Antibody Fv variants against a Shewanella TusA family protein

The target is a sulfurtransferase TusA family protein from Shewanella.

Target sequence: MQIFDLKTTRCPEAMIYVRRALSSAISDNFKGDLQLRTIEQSMKRDLPYYLAQLEHSDVKLISAITSPLEESVKERWLEDAEAIEDDLLNIDEQIIFNIKFS

Starting binder, with VH and VL each numbered sequentially: VH: QVQLVQSGAEVRKPGASVTVSCKTSGYTRTDLRIVWVRQAPGQGLEWMGVIMRRRNTKYFAQKFKGRVTLTRDTSTSTVFMELSSLRSDDTAIYYCARYGTLPGRFGSTTALVFWGQGTLVTVSS VL: DIVMTQSPLSLPVTPGEAASISCRSSQSLLSSDGLTLLDWYLQKPGQSPQLLIYLVSNRATGVPHRFSGSGSGTEFTLKISRVEAEDVGVYYCMQDLKTGTFGQGTKVEIK

Co-folded model of the target and the binder:
Amino acid sequence: MQIFDLKTTRCPEAMIYVRRALSSAISDNFKGDLQLRTIEQSMKRDLPYYLAQLEHSDVKLISAITSPLEESVKERWLEDAEAIEDDLLNIDEQIIFNIKFS
Amino acid sequence: QVQLVQSGAEVRKPGASVTVSCKTSGYTRTDLRIVWVRQAPGQGLEWMGVIMRRRNTKYFAQKFKGRVTLTRDTSTSTVFMELSSLRSDDTAIYYCARYGTLPGRFGSTTALVFWGQGTLVTVSS
Amino acid sequence: DIVMTQSPLSLPVTPGEAASISCRSSQSLLSSDGLTLLDWYLQKPGQSPQLLIYLVSNRATGVPHRFSGSGSGTEFTLKISRVEAEDVGVYYCMQDLKTGTFGQGTKVEIK
């Protein structure tokens, strides 16, 4: 299983990066499971819509689950300079998408 | 190009303290976490501790708790490792190392890409 | 602290032959982010360590394809498919969950 963690990236950049990564995976004939993680709530609608528009039988959205965003994860993002404190104000959860490339 | 330059060799007597500096050139966001590693003569690598980017949080291997102090001077991009109550078995080459960004299909990750040249510390009576 | 155990500790090889180094951890190296934080380093004679493999199986920049890493959980392997003279040195696995730990090292030599 591969993990794509967008961390604090927001749209429009988040979906730009996702489209780029998924297109690359399809082009390279990647097979397996991908877990995509985001704090961007608009992706609850935007990612499933994008995958549906692809109409690619070998790429399927398996689930979209909201889970708590652990404090240890936030601290790691801040420590790695992937975020500043304002990026995380009132952010308590993330969305986890499971995508299968068959 | 990112470089870690360490201070020169040191000689100390048992019971003393020593400080080794590690200066980074080419400041980047990923060069702010600094790990210290030592290697006694003819021995393997030994992870000592890390000083983190934010708040200068520090974690240490259990063996070194209480004897190692890590500090940072951000104005000079320098980290300092002080080892106190020196013993003869503290004779070693001391390295600093920094995380660098590495590519992946789905984003990026980090590992200890950049290493200092090493500083020999000799503890002898 | 997590204990990392390497074997063998000494590995004399004939040039062109394969080499295999194992590394075992005292607990799983799977982080809460779903990454297995196991890296491999090479220290050539007289040099500082250099990153060889990161996240179990990814080659660092400039590392030849004859190097490969594998494993999961607590058991990991570094393989060199055809050893060359420049591959001489000491190989270390390292875990990087919270505090780091190196294995004892495996000295690879040409016999």

All structures and binding changes here are computed rather than measured, and reflect how a model judges each variant's predicted interface.

In round 1, VH Arg33→Ser in CDR-H1 produces predicted binding equivalent to that of the starting design. Arg33 forms a salt bridge with target Asp80. The serine variant cannot be placed reliably, so it is unclear what, if anything, replaces that bridge. The edit is not kept.

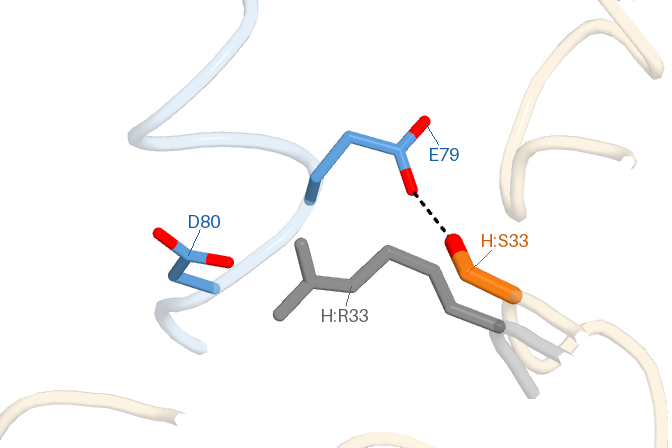
VH Arg33→Ser, with the old side chain in gray, the new one in orange, and target Glu79 and Asp80 in blue. The close-ups each come from a single predicted structure, whose polar contacts are dashed; the text follows the consensus of the predictions, so the two can differ.

In round 2, the mutant carrying VH Met52→Asn, Arg54→Lys and Gly107→Tyr should bind less avidly than the starting design. In CDR-H2, Met52 rests against target Glu79, while Arg54 lies on Leu78 and pairs with Glu85. Gly107, in CDR-H3, grazes target Phe4. The variant's pose is uncertain, and the loss cannot be assigned to any one edit. All three are dropped.

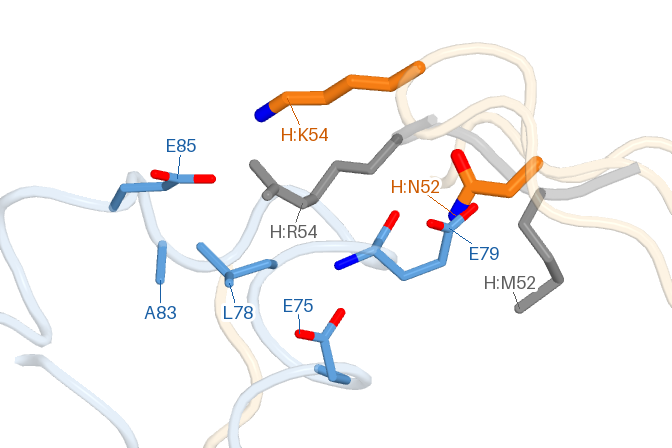
VH Arg54→Lys and Met52→Asn laid onto the earlier pose, with target Glu75, Leu78, Glu79 and Glu85.

In round 3, VH Thr110→Val in CDR-H3 should, in silico, raise affinity greatly. Threonine makes no stable target contact, whereas valine brushes target Asp80, and VH Arg54 gains packing against target Glu79. Exchanging a hydroxyl for a methyl may help the loop settle, but such small contact changes do not explain so large a gain. This becomes the best design so far.

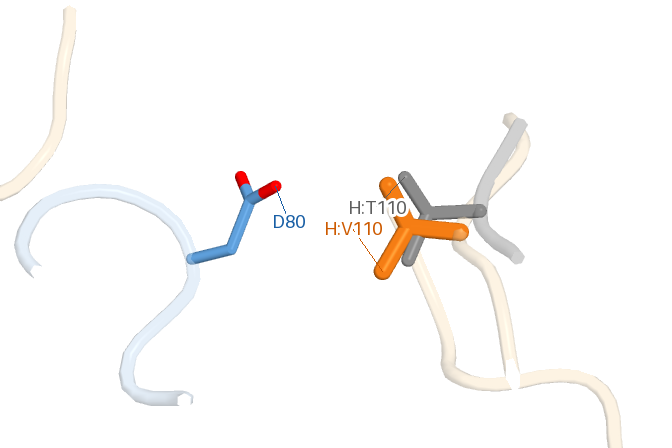
VH Thr110→Val with target Asp80.

Round 4, VH Arg54→Lys alone: predicted binding deteriorates versus the best design so far. Arginine forms salt bridges with target Glu75 and Glu85, lies against Leu78 and Glu79, and hydrogen-bonds to Glu79 through its backbone. Lysine holds only Glu85, and VH Arg53 and Arg105 also lose contacts. Since the charge is unchanged, the longer reach and broad, flat end of arginine probably matter here. Arg54 stays.

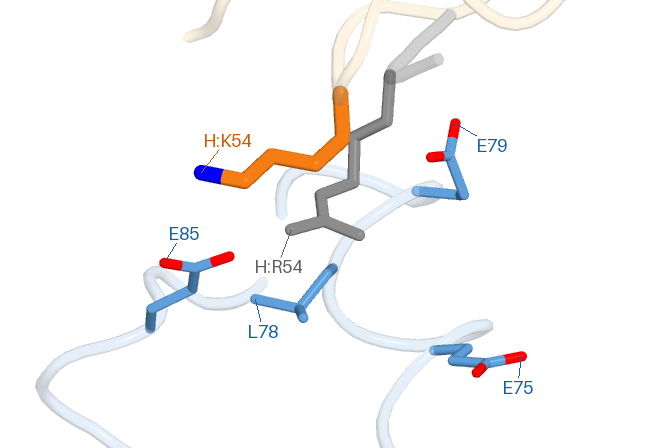
VH Arg54→Lys with target Glu75, Leu78, Glu79 and Glu85.

In round 5, VH Arg53→Gly in CDR-H2 is predicted to render the binder far less potent at binding the target. Arg53 hydrogen-bonds to the backbone of target Leu78 and Glu79, where a helix ends, and sits against Glu79 and Ala81. The glycine variant has no dependable pose. Exposed carbonyls at a helix end suit arginine, so losing this side chain plausibly removes an anchor, and glycine may also loosen the loop. Arg53 stays.

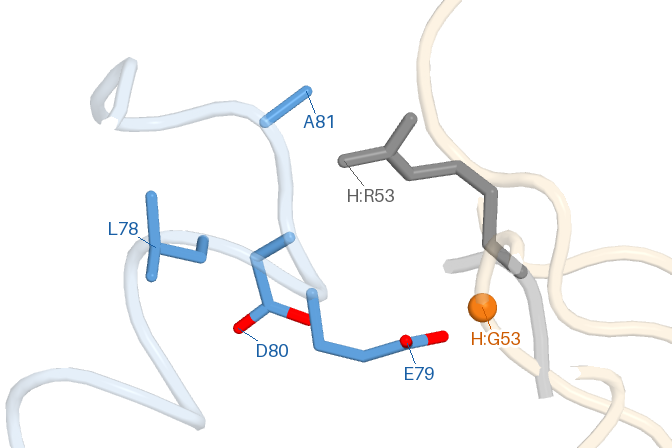
VH Arg53→Gly laid onto the earlier pose, with target Leu78, Glu79, Asp80 and Ala81.

In round 6, VL Leu35→Tyr in CDR-L1 produces much tighter predicted binding than the best design so far. Both side chains lie against Ile3, on a target strand. An aromatic ring may cover that surface better, although the unchanged contact leaves the size of the gain unexplained. Tyr35 is carried forward with VH Val110.

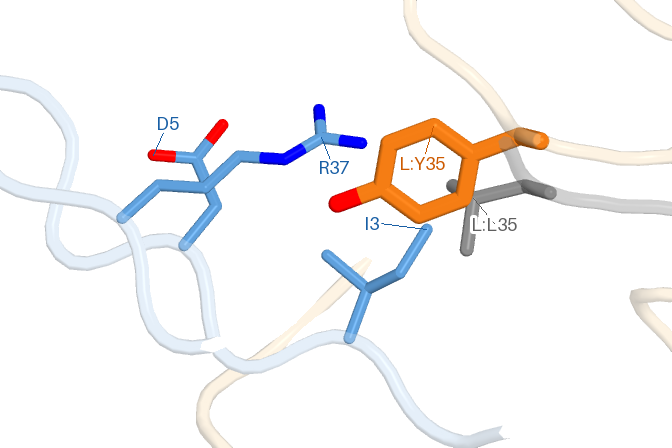
VL Leu35→Tyr with target Ile3, Asp5 and Arg37.

In round 7, the mutant carrying VH Arg33→Ser, Met52→Arg and Gly104→Leu should bind more avidly in the model than the best design so far. Position 33 trades salt bridges with target Glu79 and Asp80 for a hydrogen bond to Glu79. Where Met52 only leaned on target Glu79, Arg52 forms salt bridges with Glu75 and Glu79. Position 104, in CDR-H3, has no lasting contact either way.

The pose shifts: VH Leu32 meets target Ala81, and VH Arg53 leaves target Glu79 while gaining a bond to the Asp80 backbone. Moving a positive charge from position 33 to 52 may suit the acidic helix, but no variant isolates the source of the gain. All three edits are carried forward.

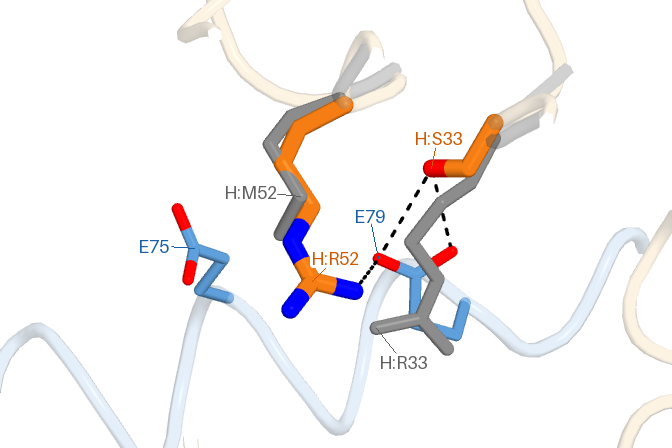
VH Arg33→Ser and Met52→Arg with target Glu75 and Glu79, the old binder laid onto the new pose.

In round 8, VH Gly107→Trp should lower computed affinity. Glycine only skims target Phe4, while tryptophan spreads over Phe4, Asp5, Leu6, Lys7, Thr9 and Tyr17. Next door, VH Ser108 loses a hydrogen bond to target Lys7. The added surface does not pay off, perhaps because the loop needs glycine's small size or backbone freedom. Gly107 stays.

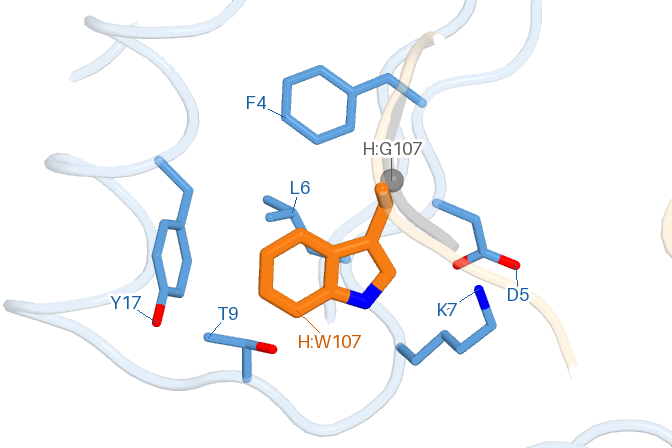
VH Gly107→Trp with target Phe4, Asp5, Leu6, Lys7, Thr9 and Tyr17.

In round 9, VH Thr101→Asn in CDR-H3 is expected to leave the binder neither more nor less potent at binding. Each residue hydrogen-bonds to Asp80 in a target loop, which suggests that either small polar side chain can fill the role. Thr101 stays.

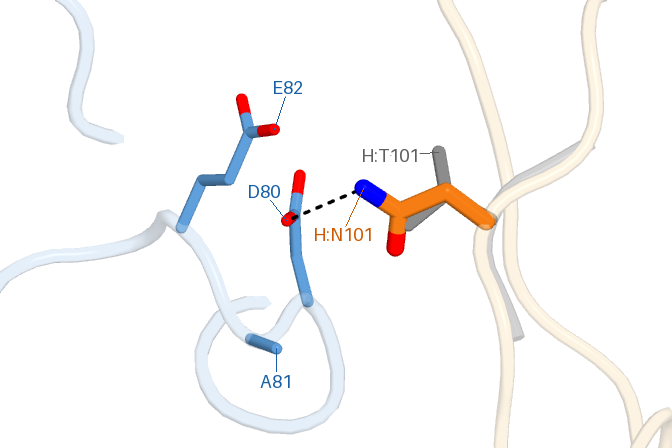
VH Thr101→Asn with target Asp80, Ala81 and Glu82.

Round 10, VH Tyr27→His, Ser33→Ala and Gly107→Ser: predicted binding deteriorates versus the best design so far. In CDR-H1, His27 keeps tyrosine's contact with target Ala81 but loses its hydrogen bond to Glu82, and Ala33 lacks the hydroxyl that bonded to target Glu79. Ser107 gains packing and a hydrogen bond to the backbone of target Asp5. The lost bonds, the lost glycine or both could be responsible. None of the edits is kept.

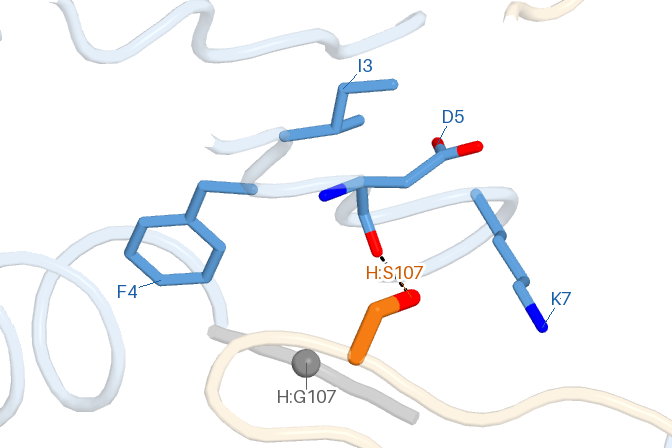
VH Gly107→Ser with target Ile3, Phe4, Asp5 and Lys7.

In round 11, VH Arg29→Ser, VH Arg54→Tyr and VL Leu37→Tyr produce modelled binding equivalent to that of the best design so far. Ser29 gives up arginine's contact with target Ala81. Tyr54 replaces salt bridges to target Glu71 and Glu85 with a hydrogen bond to Glu71, still lies along Lys74, Glu75 and Leu78, and removes a positive charge near Lys74. VL position 37 stays against target Arg76, which gains hydrogen bonds from the backbone of VL Asp96 and Leu97. Gains and losses may cancel, and the edits are set aside.

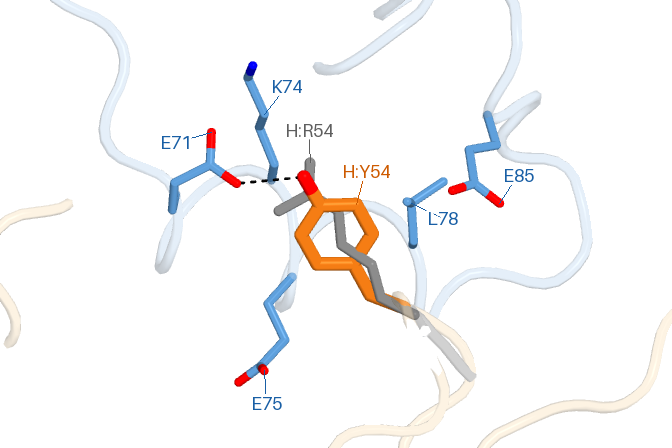
VH Arg54→Tyr with target Glu71, Lys74, Glu75, Leu78 and Glu85.

In round 12, the VL Ser31→Asp mutant is predicted to bind far less avidly than the best design so far. Neither residue at this CDR-L1 position contacts the target consistently, yet the pose shifts. VH Arg29 and Leu32 leave target Ala81 and VH Arg52 loses its packing against target Glu75, while new contacts include a bond from VH Thr101 to target Glu82. Extra negative charge may be unwelcome near an acidic target, but no direct contact accounts for the loss. Ser31 stays.

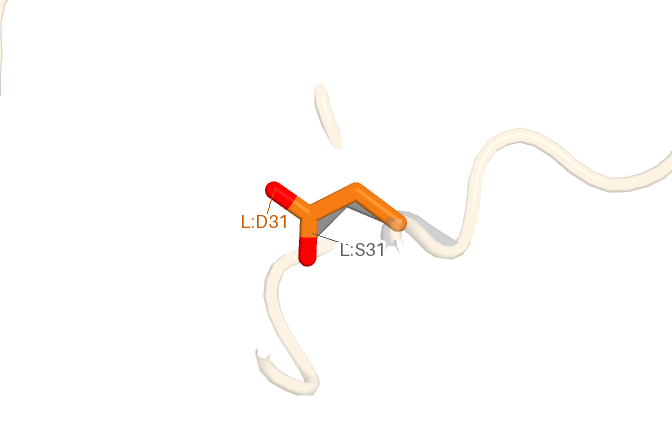
VL Ser31→Asp, the old binder laid onto the new pose, with no target residue near enough to draw.

In round 13, VH Arg54→Tyr, VH Ala111→Ser and VL Tyr35→Asn together should not alter affinity in silico. Tyr54 again lies along the target helix and bonds to Glu71, and position 111 makes no stable contact before or after. Asn35 only grazes target Ile3, but VL Ser32 gains hydrogen bonds to target Arg37 and Ser72, and VH Phe106 reaches target Ala21. These may make up for the lost ring at position 35. The edits are not kept.

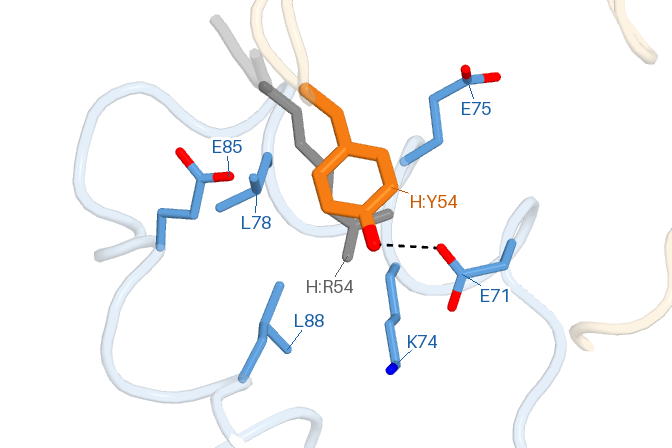
VH Arg54→Tyr with target Glu71, Lys74, Glu75, Leu78, Glu85 and Leu88.

Round 14, VH Arg54→Tyr alone: predicted binding holds steady versus the best design so far. The salt bridges go, but the ring covers target Glu71, Lys74, Glu75 and Leu78 and the hydrogen bond to Glu71 recurs. VH Ser108 loses its backbone bond to target Lys7. Read alongside the lysine result, which comes from an earlier design, this suggests that broad contact with the helix matters more than charge alone. Arg54 stays.

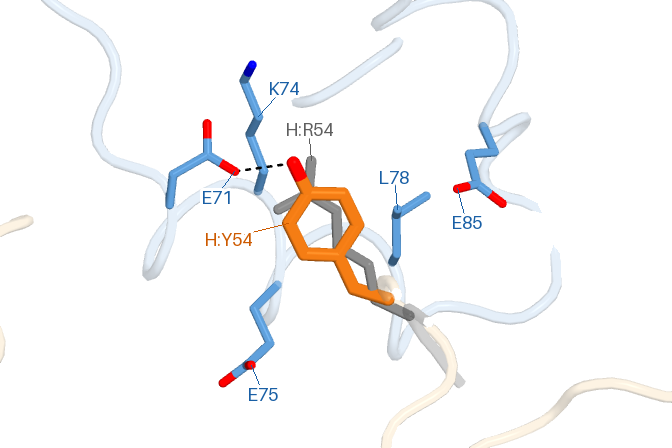
VH Arg54→Tyr as a single edit, with target Glu71, Lys74, Glu75, Leu78 and Glu85.

In round 15, VH Leu32→Val, VH Thr109→Gln and VL Tyr35→Phe render the binder no more and no less potent in predicted binding. The shorter Val32 loses target Ala81, while Gln109 hydrogen-bonds to target Arg76 where threonine just brushed Lys7. Phe35 keeps target Ile3 and adds Asp5, hinting that the tyrosine hydroxyl is dispensable, though the other edits could mask a cost. None is carried forward.

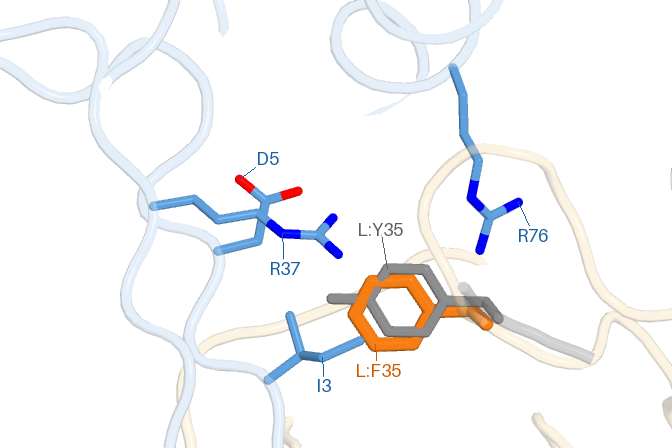
VL Tyr35→Phe with target Ile3, Asp5, Arg37 and Arg76.

In round 16, VH Arg52→Asn, Arg53→Tyr and Val110→Phe produce much looser predicted binding than the best design so far. Asn52 bonds to the backbone of target Glu79 but forfeits the salt bridges to Glu75 and Glu79. Tyr53 loses arginine's hold on the target backbone at Leu78, Asp80 and Ala83. Phe110 meets target Glu82 instead of Glu79 and Asp80. The pose shifts, and VH Arg55 now pairs with target Glu75. Losing Arg53 probably contributes, given round 5, but the three effects cannot be separated. All are dropped.

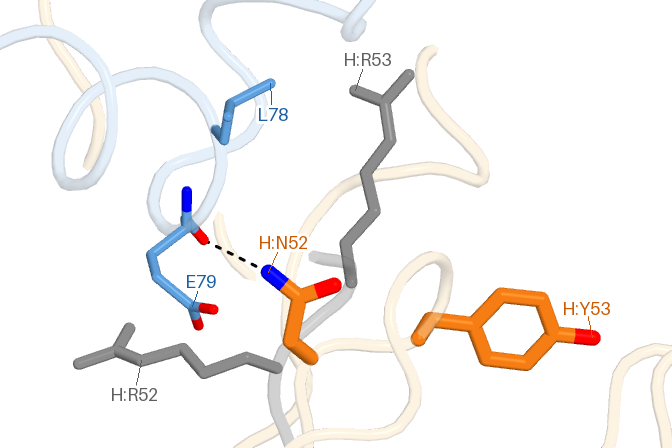
VH Arg53→Tyr and Arg52→Asn with target Leu78 and Glu79, the old binder laid onto the new pose.

The best design overall is that of round 7, carrying VH Arg33→Ser, Met52→Arg, Gly104→Leu and Thr110→Val, with VL Leu35→Tyr. It is predicted to bind far better than the start, and its interface is modelled with confidence.

Final sequence: VH: QVQLVQSGAEVRKPGASVTVSCKTSGYTRTDLSIVWVRQAPGQGLEWMGVIRRRRNTKYFAQKFKGRVTLTRDTSTSTVFMELSSLRSDDTAIYYCARYGTLPLRFGSTVALVFWGQGTLVTVSS VL: DIVMTQSPLSLPVTPGEAASISCRSSQSLLSSDGYTLLDWYLQKPGQSPQLLIYLVSNRATGVPHRFSGSGSGTEFTLKISRVEAEDVGVYYCMQDLKTGTFGQGTKVEIK

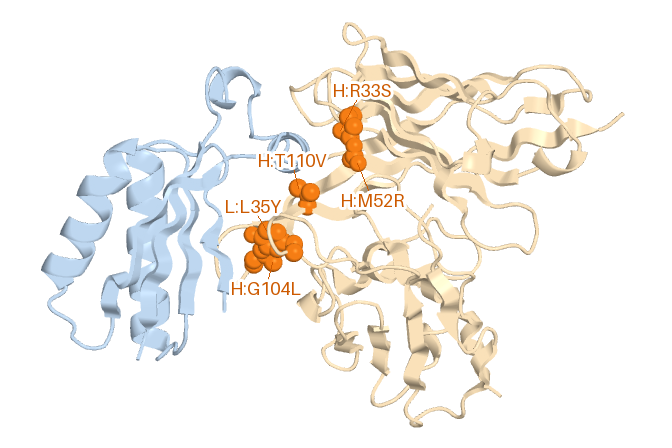
The final complex, with the target in pale blue, the binder in pale orange and side chains that differ from the start as orange spheres.

The predictions favor a binder that grips the target's acidic stretch from Glu71 to Glu85. That means arginine at VH 53 for the backbone at the helix end and, as supported in combination, arginine at VH 52 and serine at VH 33 facing the helix glutamates. VH 54 needs a large side chain that lies along the helix, either arginine or tyrosine. Near target Asp80, the predictions favor a compact valine at VH 110 and accept threonine or asparagine at VH 101.

On the target's strands, they favor tyrosine over leucine at VL 35 against Ile3, though phenylalanine and asparagine are tolerated alongside other edits. VH Phe106 sits among target Phe4, Ala25, Phe30 and Leu34, and VL Asp33 pairs with target Arg76, but neither is tested by an edit. The predictions argue against removing VH Arg53, placing lysine at VH 54, adding bulk at VH Gly107 and placing aspartate at VL 31.